Biochemist: The binder covers a patch of helix and loop on an endonuclease VII domain-containing protein from Streptomyces sp. NBC_01590.

The target is: MVHKYGIGWERRMEIAQEQGDVCPVCGAPDDIATGEGLHVDHCHDSGAVRGLLCGACNRAIGLMRDNIDVLRAAISYLERQGAKAPSLH

The starting 92-residue minibinder is: GRYRERFRVEGRDELFRVLRESLREARELRERVREVDPRSYARLERAEAQVERVIREIERGEPPEGIRDPMVLYFLLMTLDNVEERLAARAQ

How do they meet?

Structural biologist: Mainly through the binder's third and fourth helices. They cover the target's helical W9, M13, Q17, I32 and A33, along with loop residues such as D21. Every structure and outcome here is computed, not measured. Each mutant is built from the running best and compared with it.

Biochemist: What is your verdict on R68->Q with F75->K: help, hindrance or neither?

Structural biologist: A large predicted hindrance. In the binder's fourth helix, R68 lies against target I32 and hydrogen-bonds to the A33 backbone, while F75 covers target M13, D21 and I32. The mutant has no reliable pose. Shortening one side chain or charging the other could be responsible.

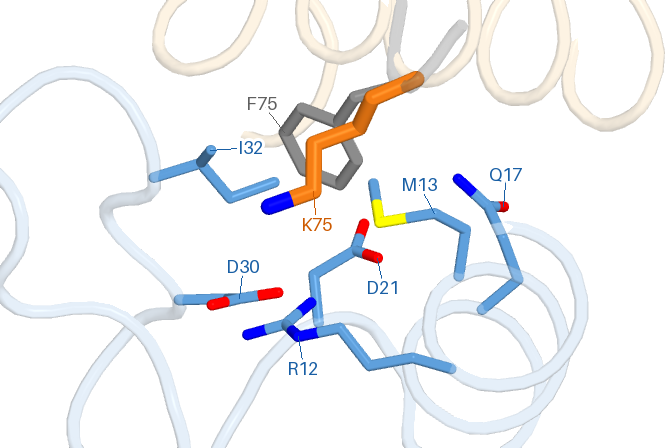
F75->K overlaid on the earlier pose near target M13, D21 and I32, with the old side chain gray, the new orange and target residues blue. In every panel, a dashed line is a polar contact in that particular model; some don't hold up in repeat predictions, and the text doesn't count them.

Biochemist: In which direction do V72->L and F75->N push binding?

Structural biologist: Steeply downward, in the prediction. Binder V72, also in the fourth helix, nestles against target I32 and A33. Leucine may crowd them, and asparagine gives up the ring's broad surface, but without a dependable pose I cannot separate these effects.

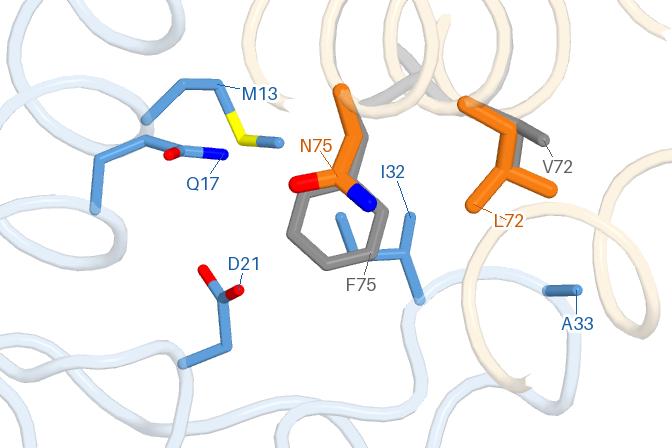
V72->L and F75->N overlaid on the earlier pose near target M13, I32 and A33.

Biochemist: Would the binder do better or worse after Q50->I and F75->Y?

Structural biologist: Much worse, the model suggests, with no convincing placement. Q50, in the binder's third helix, hydrogen-bonds to the target backbone at D30, I32 and A33. Isoleucine's side chain cannot do that, though tyrosine's added hydroxyl may also contribute.

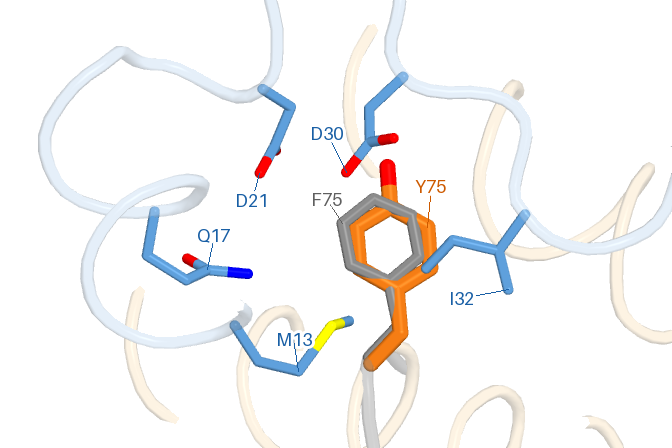
F75->Y overlaid on the earlier pose near target M13, D21 and I32.

Biochemist: Describe the change in predicted affinity from N82->S.

Structural biologist: It holds about steady. N82, in the binder's fourth helix, only grazes target Q17. Serine hydrogen-bonds to it, but binder T79 loses its own bond to Q17, and nearby packing shifts. That looks like an even trade, and N82 stays.

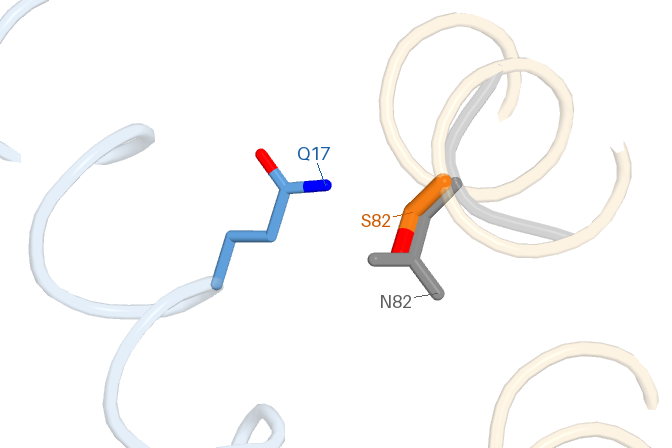
N82->S beside target Q17.

Biochemist: My budget only covers predicted improvements. Does I67->F qualify?

Structural biologist: It doesn't; predicted binding goes down. I67 sits in a binder loop against target W9. An aromatic ring might seem a natural partner for tryptophan, but the pose becomes uncertain, perhaps because the larger side chain fits poorly.

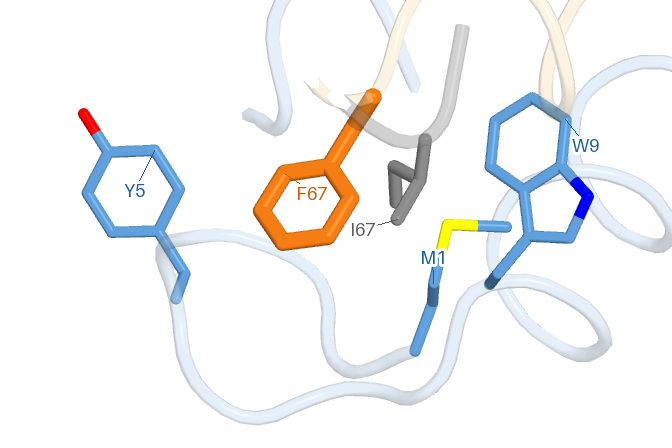
I67->F with target M1, Y5 and W9.

Biochemist: Are R43->Y and R68->L a help, a hindrance or neither?

Structural biologist: A major hindrance, as modelled. R43, in the binder's third helix, forms a salt bridge with target D21 and a hydrogen bond to Q17. Tyrosine lacks that charge, and leucine lacks R68's hydrogen-bonding tip. Either loss might explain why no clear pose emerges.

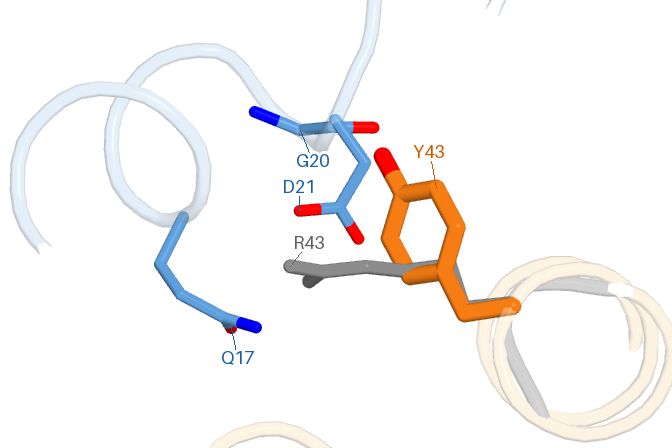
R43->Y overlaid on the earlier pose near target Q17, G20 and D21.

Biochemist: Which way do F7->W and F75->V move binding?

Structural biologist: Sharply downward, by prediction. F7, in the binder's first helix, touches target W9. Tryptophan adds bulk there, while valine shortens the reach toward target M13. The resulting arrangement is too uncertain to blame either.

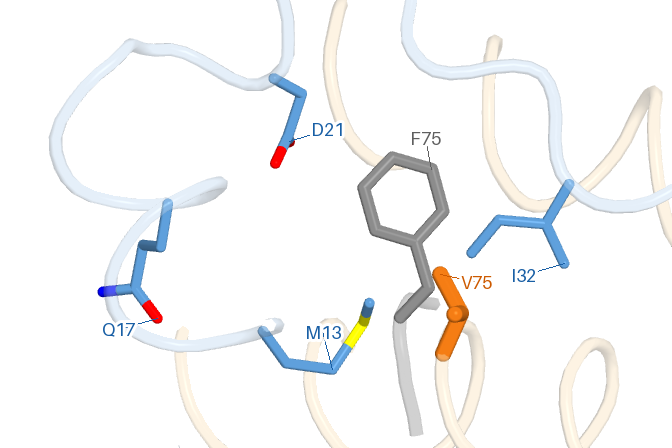
F75->V near target M13, Q17, D21 and I32.

Biochemist: Is binding better or worse after R46->E and R68->E?

Structural biologist: Far worse, computationally, with no trustworthy pose. R46, in the binder's third helix, skims the target loop around D21, and R68 meets target I32 and A33. Reversing both charges beside an acidic stretch of the target plausibly causes repulsion.

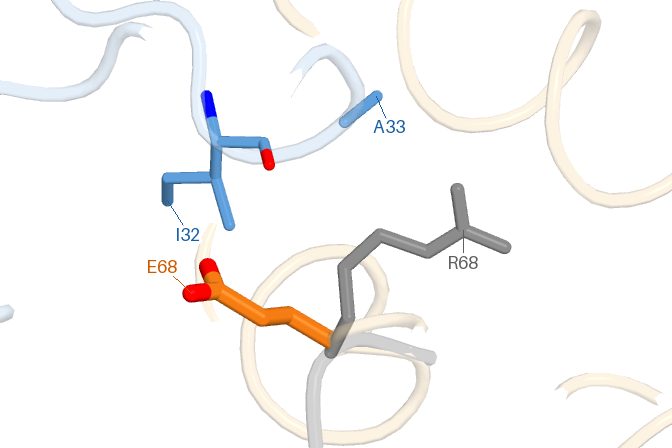
R68->E overlaid on the earlier pose near target I32 and A33.

Biochemist: What happens to predicted affinity with V72->A?

Structural biologist: It falls a long way, and the binder no longer docks convincingly. This replacement stands alone, so valine itself matters. Its branched side chain probably fills space against target I32 and A33 that alanine leaves empty.

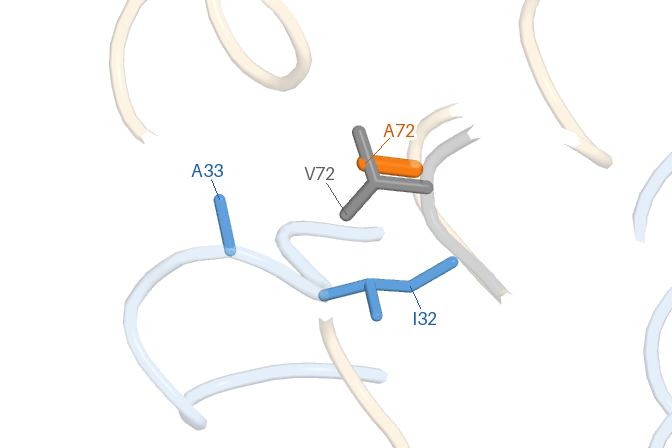
V72->A overlaid on the earlier pose near target I32 and A33.

Biochemist: Do R53->H and P70->E earn a place in my budget?

Structural biologist: They do; predicted binding goes up, and this mutant becomes the running best. In the binder's third helix, histidine touches target A33 and T34, as arginine did. Neither proline nor glutamate at 70 makes a lasting target contact, and binder F75 loses target I32. The contacts don't explain the gain or show which replacement supplies it.

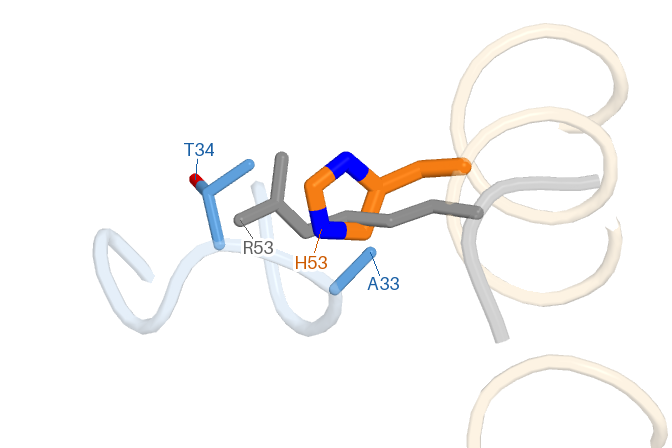
R53->H beside target A33 and T34.

Biochemist: Your verdict on M78->L?

Structural biologist: Neither help nor hindrance, in the model. From the binder's fourth helix, leucine covers target M13, E14 and Q17 just as methionine does, and binder M71 gains target M13. The two similar nonpolar side chains seem interchangeable here, and the running best keeps M78.

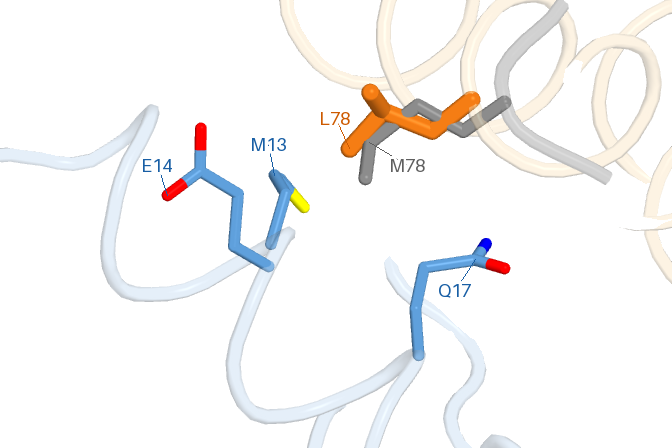
M78->L beside target M13, E14 and Q17.

Biochemist: Where do F7->L and V72->K send binding?

Structural biologist: Far downward, the prediction says, leaving no credible pose. Leucine removes a ring beside target W9, and lysine brings a long, charged chain to nonpolar target I32 and A33. Given the alanine result I suspect position 72, but this pair cannot establish that.

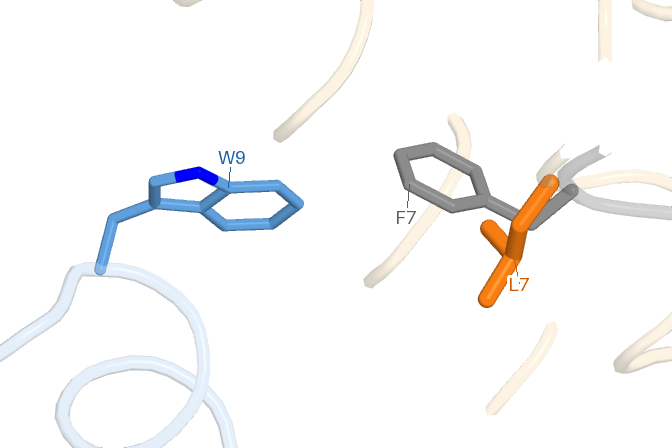
F7->L overlaid on the earlier pose near target W9.

Biochemist: Would binding be better or worse after F75->M?

Structural biologist: Better, as predicted, making this the running best. Phenylalanine touches target M13 and D21; methionine keeps only M13, which binder M71 now also reaches. A flexible chain may let the neighbouring surfaces settle together more comfortably than a rigid ring does.

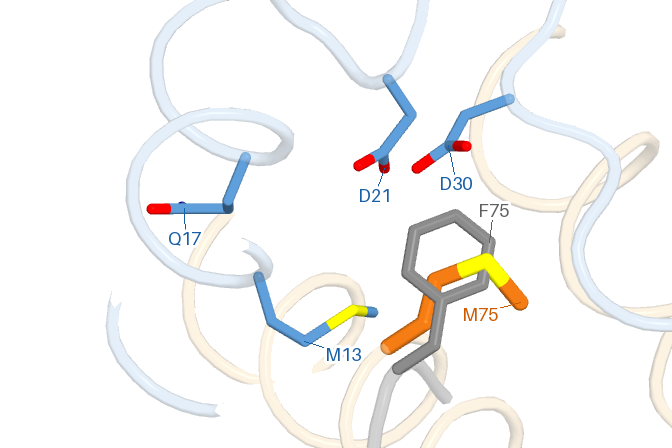
F75->M near target M13, Q17, D21 and D30.

Biochemist: How does predicted affinity respond to T79->E?

Structural biologist: It falls. In the running best, T79 of the fourth helix just brushes target D21. Glutamate puts a negative charge close to that aspartate. Repulsion apparently outweighs gains elsewhere, including binder M75 reaching target I32.

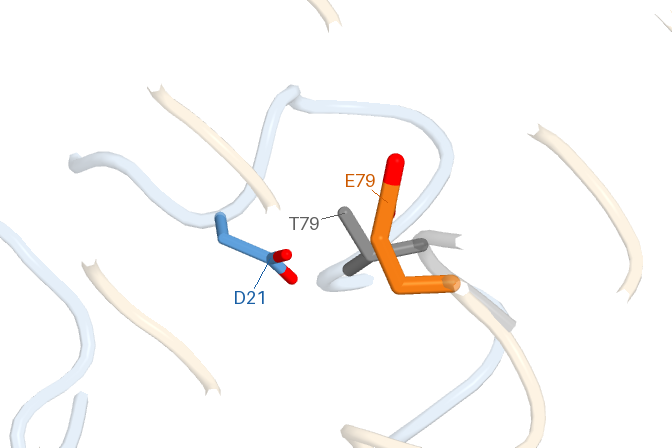
T79->E beside target D21.

Biochemist: Does M75->Q qualify for the budget?

Structural biologist: It doesn't; predicted binding is essentially flat, so M75 stays. Glutamine keeps target M13 and adds D21, while binder R43 loses a hydrogen bond to the target's Q17 backbone. Since a polar chain of similar length does about as well, shape and flexibility may matter more here than hydrophobicity.

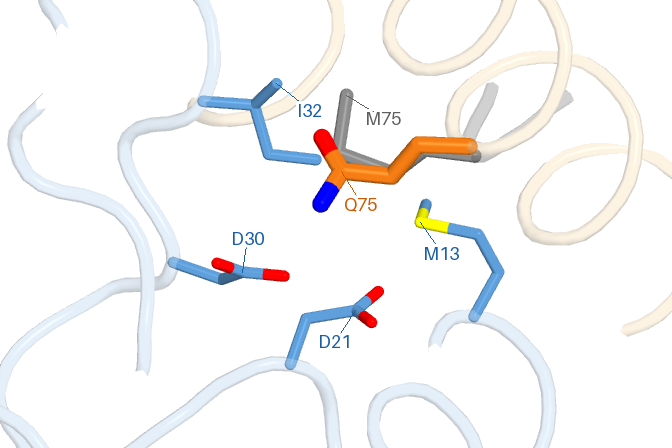
M75->Q near target M13, D21, D30 and I32.

Biochemist: Do F7->H and M78->L help, hinder or do neither?

Structural biologist: They help, in the prediction, and both enter the running best. Histidine keeps the contact with target W9. Methionine at 78 now touches only target Q17, whereas leucine spans M13, E14 and Q17. Binder Y74 gains a hydrogen bond to target E14, and binder E70 and M71 reach target W9 and R12 respectively. Leucine alone was neutral earlier, but with F75 present, so neither replacement gets sole credit.

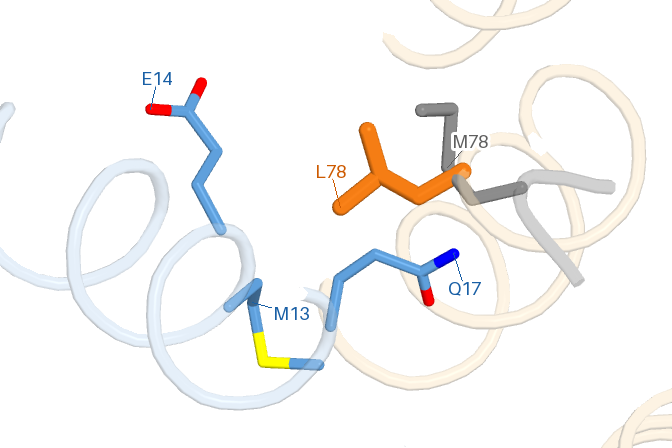
M78->L with target M13, E14 and Q17.

Biochemist: In which direction do R43->T and M71->Y push binding?

Structural biologist: Strongly downward, as modelled, with no well-defined pose. Threonine cannot reproduce R43's salt bridge to target D21. M71, in the binder's fourth helix, fits among target W9, R12, M13 and I32, where tyrosine may be too bulky. Either could be the cause.

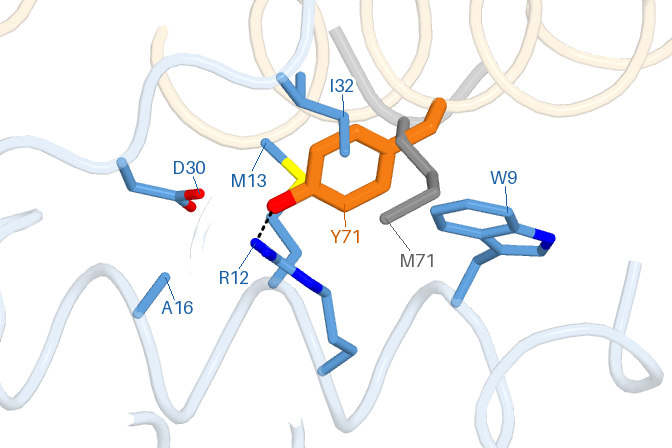
M71->Y overlaid on the earlier pose near target W9, R12, M13 and I32.

Biochemist: Which design is best overall?

Structural biologist: The one carrying F7->H, R53->H, P70->E, F75->M and M78->L. It is predicted to bind far better than the start, with a confidently modelled interface.

Its sequence is: GRYRERHRVEGRDELFRVLRESLREARELRERVREVDPRSYARLERAEAQVEHVIREIERGEPPEGIRDEMVLYMLLLTLDNVEERLAARAQ

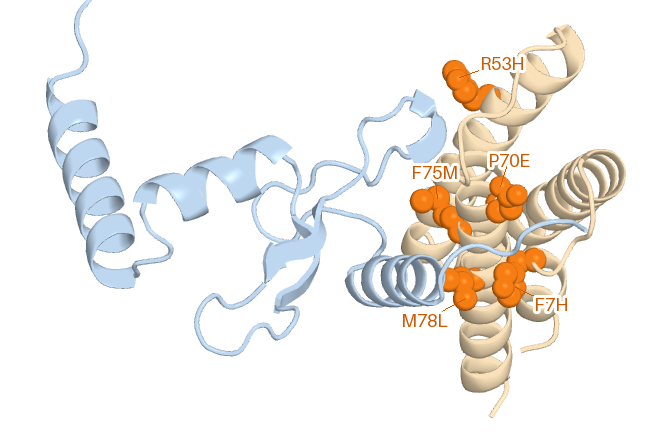
The final complex, with the target pale blue, the binder pale orange and side chains that differ from the start as orange spheres.

Biochemist: So what does this target want from a binder?

Structural biologist: The predictions favor closely fitted packing over target W9, M13, I32 and A33. In the binder, that means valine at 72, isoleucine at 67, and a flexible, medium-length chain such as methionine or glutamine at 75. M71, Y74 and leucine at 78 complete that surface, and histidines suit 7 and 53, at least in combination with the other replacements.

Around it, they favor keeping the binder's polar anchors: R43 against target D21, and Q50 and R68 bonding to the target backbone around A33. Those were only replaced in pairs, so their individual importance is inferred. The clearest things to avoid are shrinking 72 to alanine, enlarging 67 to phenylalanine, and placing a negative charge at 79 beside target D21.